Mutating a minibinder against UPF0250 protein DCR65_05645

The target is UPF0250 protein DCR65_05645, from Gammaproteobacteria.

Target sequence: MRRRHRPVAELPRIEFPCADYPIKVIGHNVEDFRVRVLTIVRVHAPEVTEMSVSVRDSRQGAFSSVRISIVATGEEQLRALHAALLAEPAVKLVL

Starting binder: QEKAFEAIMEEFAELFGEELNDVGSNFLPEDFVFSEHFYESAKRYIYNIFTERGDSLKAEEVAVNFDKLWEELQ

Backbone model:
Amino acid sequence: MRRRHRPVAELPRIEFPCADYPIKVIGHNVEDFRVRVLTIVRVHAPEVTEMSVSVRDSRQGAFSSVRISIVATGEEQLRALHAALLAEPAVKLVL
Amino acid sequence: QEKAFEAIMEEFAELFGEELNDVGSNFLPEDFVFSEHFYESAKRYIYNIFTERGDSLKAEEVAVNFDKLWEELQ
């Protein structure tokens, strides 16, 4: 029986290094929000490029979502990146 | 002050809901409201999505992020 989705103990595990690991950073749409986010991401994932970055603003412009793809090298890197992003006052949520 | 905060948070919920749907959830636009129900539902769905994709670190980090964000926003 071939099923596309299996909700059992056979769930996949991300292997490192993981190219094109997506991150979404949502926060207040302050001036240069994208640049602030990308600066932090580069400290932890130096291979990131501007070409992988896209931005979506909320309907009234109060918030922004910056979507970035990185090369993820390990859990310690991802924990550190998550914490560093959330330490930025403008950042409210990291997906 | 409280009304301005809630209006800002409703706008956040709209962007948040759109980003959740891009990840793989299936919320309707009318579900994008600043409420405990929406945030708890979103937390559960996103945790399951990332877990099923094998990204248990992100699943856990997002769940903690959702809890702290909700506590701060009220």

Nothing here was measured: all structures and binding effects are computed predictions.

1. Glu19→Leu/Glu52→Lys/Ser56→Glu in the binder: likely a poorer binder than the starting design. Glu19, on helix 1, forms salt bridges with target Lys24 and Arg67 and a hydrogen bond with target Ser65. Leucine keeps some nonpolar contact but loses those bonds. That is the probable cost, since binder positions 52 and 56 hardly engage the target.

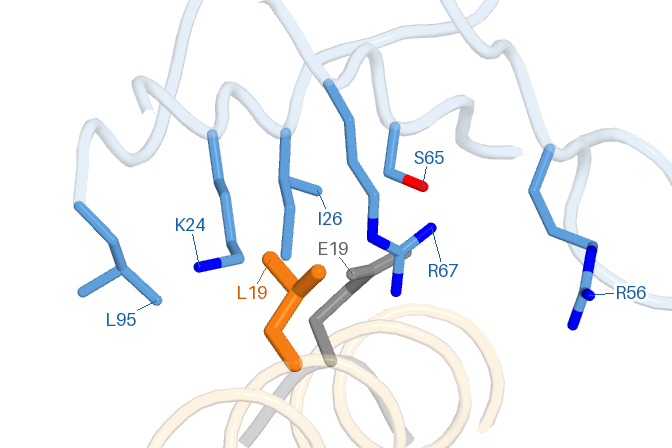
Glu19→Leu near target Lys24, Ser65 and Arg67, with the old side chain gray, the new one orange and target residues blue. In every panel, a dashed line is a polar contact in that particular model; some don't hold up in repeat predictions, and the text doesn't count them.

2. Once Glu19→Lys/Asn65→Tyr is made, the predicted interaction is badly undermined. The model cannot place the binder reliably. Lysine would face the positive charges that Glu19 pairs with, and tyrosine replaces a small helix 3 amide that hydrogen-bonds to the backbone of target Lys92 and Val94. Either could be responsible.

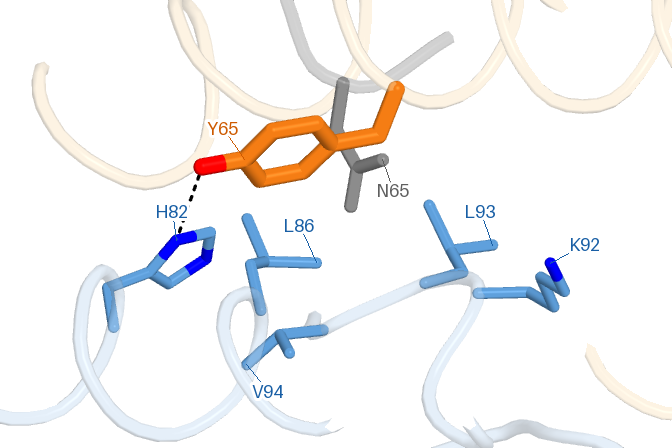
Asn65→Tyr with target Leu86, Lys92, Leu93 and Val94.

3. Here Phe16→Tyr/Glu18→Pro lowers predicted binding. Phe16 rests against target Leu93, whereas tyrosine only grazes target Lys24 and Leu95. The binder shifts, and its Glu11 loses hydrogen bonds to target Ser58 and Gln60. The hydroxyl may suit this greasy patch poorly, or proline may distort helix 1.

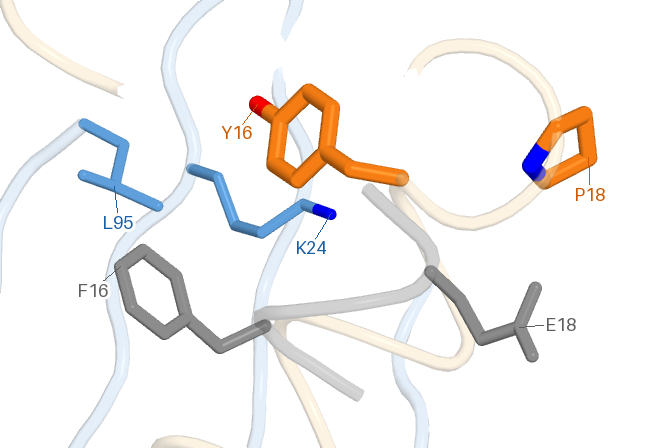
Phe16→Tyr/Glu18→Pro near target Lys24 and Leu95, with the old binder laid onto the new pose.

4. The binder with Lys58→Arg/Glu61→Leu is predicted to outbind the starting design. On helix 3, Arg58 gains a hydrogen bond to target Tyr21 and keeps one to the target's Pro22 backbone, though it leaves Leu95. Leu61 gives up a salt bridge with target Arg79 but still lies against target His82. Arginine's broader hydrogen-bonding head may help, though neither mutation is tested alone. This becomes the working design.

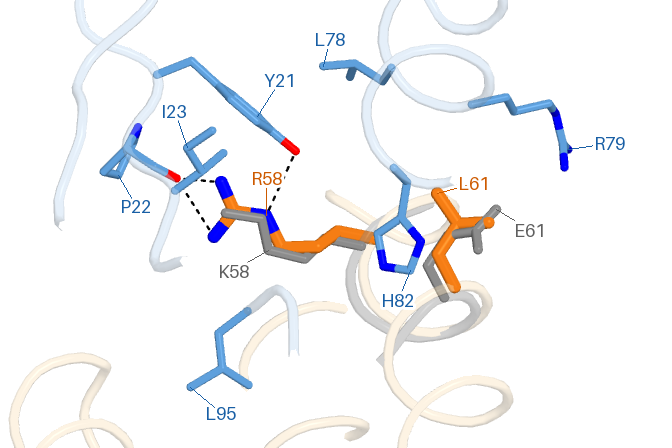
Lys58→Arg/Glu61→Leu with target Tyr21, Pro22, Arg79 and His82.

5. Consider Leu15→Arg/Glu19→Lys, which tends to worsen predicted binding. Leu15 sits against target Ser58, Phe63, Ser64 and Ser65, next to Glu19 and its salt bridges. Neither replacement holds a contact, and the binder moves. The target's basic sheet probably repels the added positive charge.

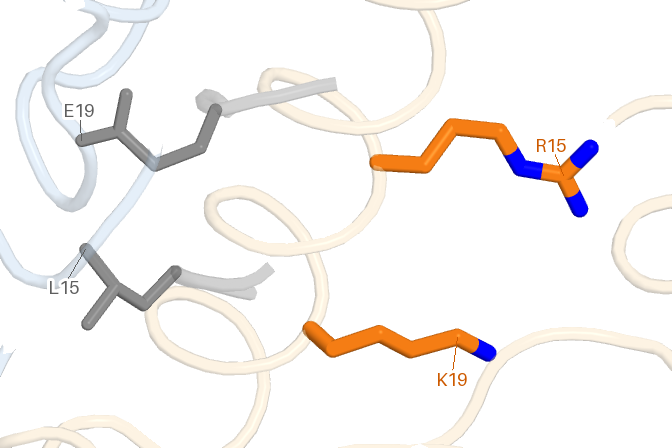
Leu15→Arg/Glu19→Lys, with the old binder laid onto the new pose and no target residue close enough to draw.

6. Glu11→Arg/Glu14→Lys/Arg58→Leu in the binder: likely a far poorer binder than the working design. No dependable complex emerges. Glu11 had hydrogen-bonded to target Ser58 and the Gln60–Ala62 loop backbone, Glu14 had paired with target Arg59, and Arg58 had bonded to target Tyr21 and Pro22. With all these changed together, the blame cannot be divided.

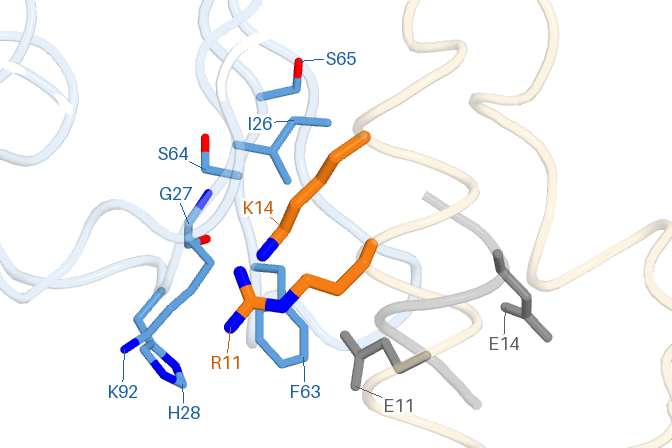
Glu11→Arg/Glu14→Lys near target Phe63 and Ser64, with the mutant laid onto the earlier pose.

7. Once Glu11→Asp/Phe66→Ile/Leu69→Val is made, the predicted interaction is strengthened. Asp11 keeps the hydrogen bond to target Ser58 and binds the loop backbone at Arg59, Gln60 and Ala62. The smaller Ile66 and Val69 on helix 3 only brush target Leu93, which binder Phe12 now contacts. The shorter acid may fit the loop better, although its effect is not isolated. All three mutations carry forward.

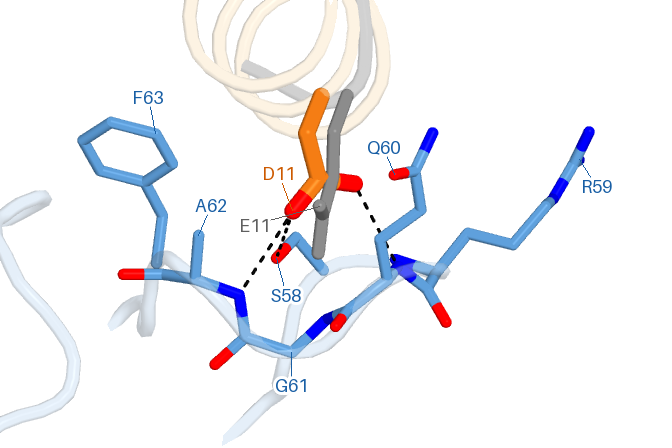
Glu11→Asp with the target stretch from Ser58 to Phe63.

8. Here Arg53→Val/Gly54→Phe sharply lowers predicted binding. Arg53, on helix 2, has little contact to lose, but Gly54 in the following loop makes a backbone hydrogen bond with target Ile14. That bond disappears and the binder shifts. The loop may need a conformation that glycine adopts more easily than phenylalanine.

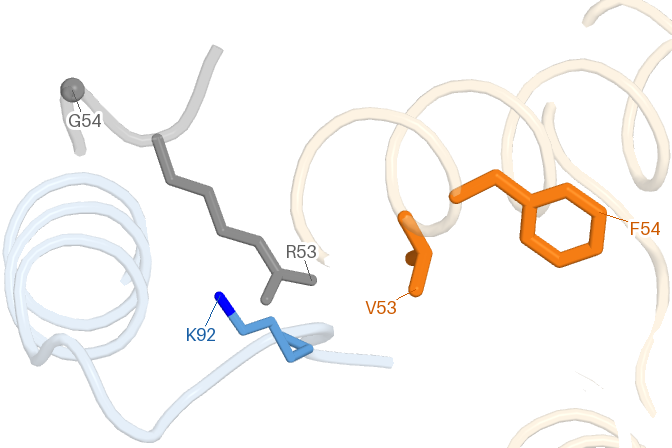
Arg53→Val/Gly54→Phe near target Lys92, with the old binder laid onto the new pose.

9. The binder with Leu15→Tyr/Arg53→Glu/Asp55→Asn is expected to underperform the working design by a wide margin. Its placement becomes uncertain. Tyrosine may be too large for Leu15's site among target Ile26, Arg56 and Phe63, while asparagine may weaken the hydrogen bond from loop residue Asp55 to target Tyr21.

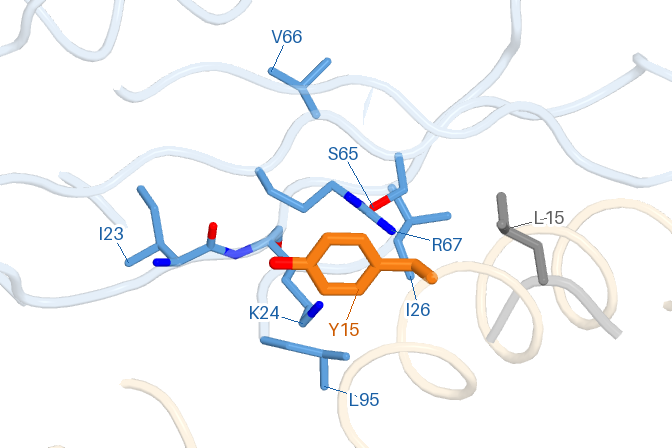
Leu15→Tyr near target Lys24, Ile26 and Ser65, with the mutant laid onto the earlier pose.

10. Consider Leu57→Asn/Asn65→Asp, which tends to worsen predicted binding greatly. At the start of helix 3, Asn57 keeps leucine's contact with target Glu75 but loses Arg79. Asp65 bonds to target His82 instead of the Lys92 and Val94 backbone. Unlike asparagine, aspartate cannot donate a hydrogen bond to a backbone carbonyl, which may explain the switch.

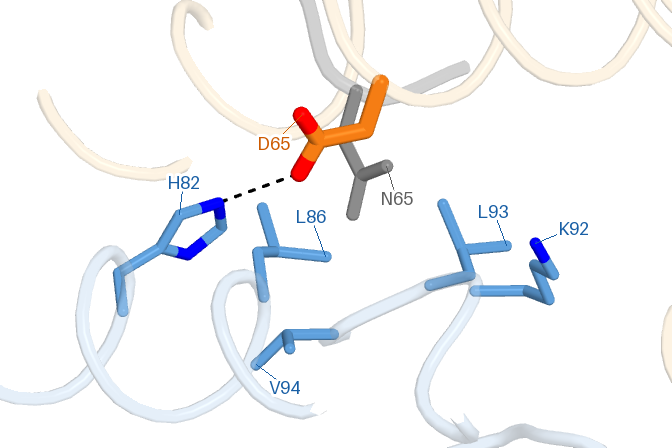
Asn65→Asp with target His82, Lys92 and Val94.

11. Asp22→Leu/Arg58→Leu in the binder: likely a much poorer binder than the working design. The model finds no convincing arrangement. Asp22, on helix 1, had formed salt bridges with target Lys24, Arg56 and Arg67, and Arg58 had bonded to the backbone of target Pro22 and Leu95. A leucine side chain can do neither job.

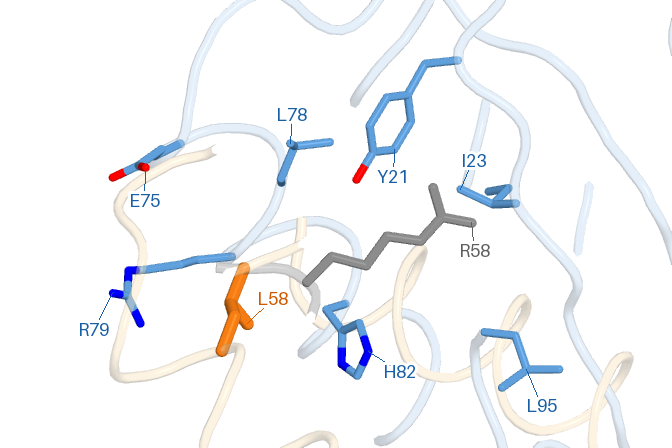
Arg58→Leu near target Tyr21 and Leu95, with the mutant laid onto the earlier pose.

12. Once Ile8→Leu/Asn26→Asp is made, the predicted interaction is strengthened. Leu8, on helix 1, leans on target Phe63 as isoleucine did, and loop position 26 stays clear of the target. Binder Glu19 and Asp22 even lose their salt bridges to target Arg56, so the contacts do not explain the gain. Both mutations join the working design.

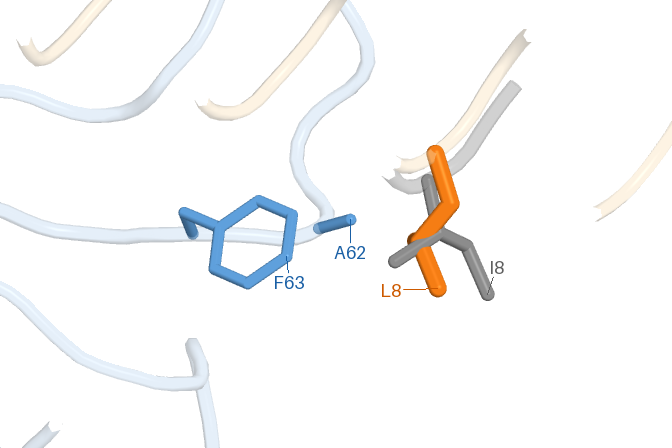
Ile8→Leu beside target Ala62 and Phe63.

13. Here Ala13→Gln/Ser56→Pro/Val64→Thr lowers predicted binding steeply. None of the original residues holds a target contact, and Pro56 only skims target Arg13, so the contacts offer little explanation. These mutations in helices 1 and 3 may instead disturb the binder's own fold.

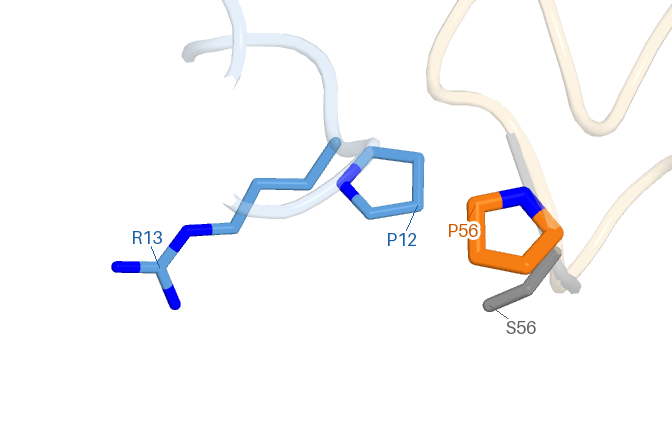
Ser56→Pro near target Pro12 and Arg13.

14. The binder with Phe16→Leu/Asn21→Gln/Val23→Ile is predicted to fall far short of the working design. Within helix 1, Phe16 spans target Leu93 and Leu95, but leucine reaches only Leu93. Position 21 stays off the target, and Ile23 meets target Lys24 as valine did. Lost hydrophobic coverage is a plausible cause, though binder Glu14 also loses its salt bridge with target Arg59.

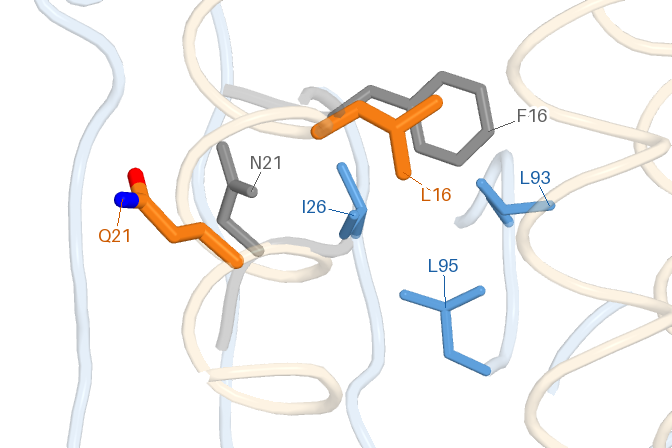
Phe16→Leu/Asn21→Gln with target Ile26, Leu93 and Leu95.

15. Consider Asp11→Arg/Asp55→Glu, which tends to worsen predicted binding severely. As with the earlier arginine at position 11, no trustworthy complex forms. Arginine probably cannot replace an acid that accepts hydrogen bonds from the target's Ser58–Ala62 loop. The longer Glu55 may also fit poorly against target Ile14 and Tyr21.

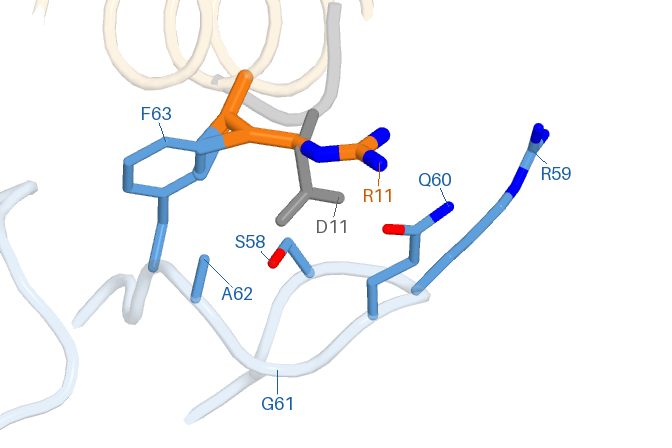
Asp11→Arg with target Ser58, Arg59, Gln60 and Ala62.

16. Leu15→Gln/Glu18→Val/Leu20→Gln in the binder: likely a far poorer binder than the working design. Gln15 leaves leucine's site on the target sheet, Val18 loses the salt bridge to target Arg56, and Gln20 loses contact with target Leu95. The binder shifts, and its Asp11 releases target Ser58, Arg59 and Gln60. Helix 1 seems to need its nonpolar and acidic residues where they were.

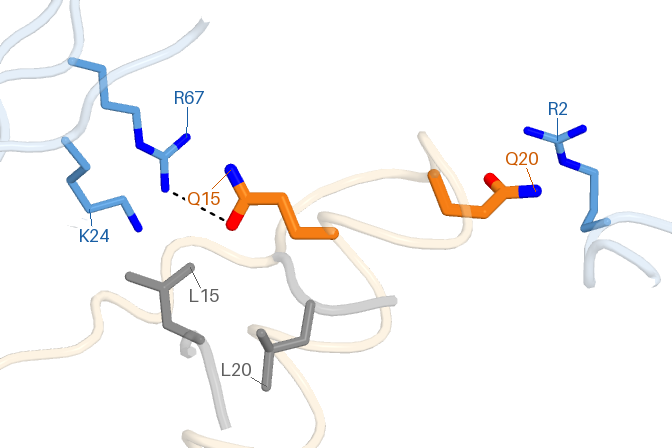
Leu15→Gln/Leu20→Gln near target Lys24 and Arg67, with the old binder laid onto the new pose.

The best design overall is mutant 12, which carries Ile8→Leu/Glu11→Asp/Asn26→Asp/Lys58→Arg/Glu61→Leu/Phe66→Ile/Leu69→Val. It is predicted to bind far better than the starting design, and its interface is modelled with confidence.

Final binder: QEKAFEALMEDFAELFGEELNDVGSDFLPEDFVFSEHFYESAKRYIYNIFTERGDSLRAELVAVNIDKVWEELQ

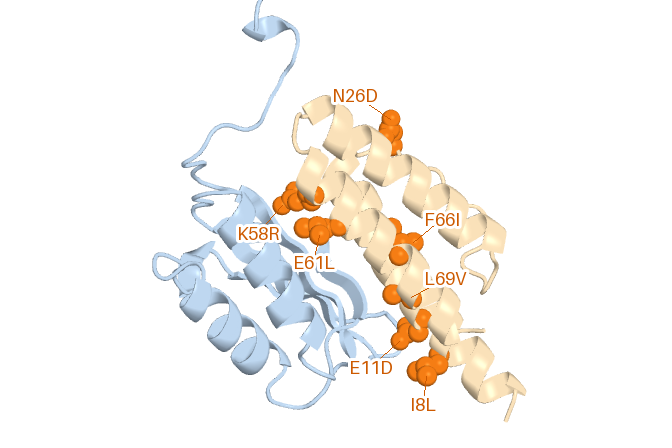
The whole final complex, with the target pale blue, the binder pale orange and side chains that differ from the start as orange spheres.

Since every mutant combines mutations, preferences at single positions are inferences. On binder helix 1, the predictions favor acids: Asp11 for the target's Ser58–Ala62 loop, Glu14 for Arg59, Glu18 for Arg56, and Glu19 and Asp22 for Lys24 and Arg67. Between these, they favor nonpolar binder residues, with Leu8, Phe12 and Leu15 around target Phe63, and Phe16 and Leu20 at the target's Leu93/Leu95 patch.

Further along the binder, they favor Gly54 and Asp55 against target Ile14 and Tyr21, Leu57 and Leu61 against the target helix, and hydrogen-bond donors at Arg58 and Asn65 for exposed target backbone. Smaller aliphatic side chains are tolerated at binder positions 66 and 69.

In the binder, the predictions argue against positive charge at 11 or 19, polar or bulky replacements for Leu15, tyrosine or leucine at 16, a large residue at 54, leucine at 19 or 58, and replacing Asn65 with tyrosine or aspartate.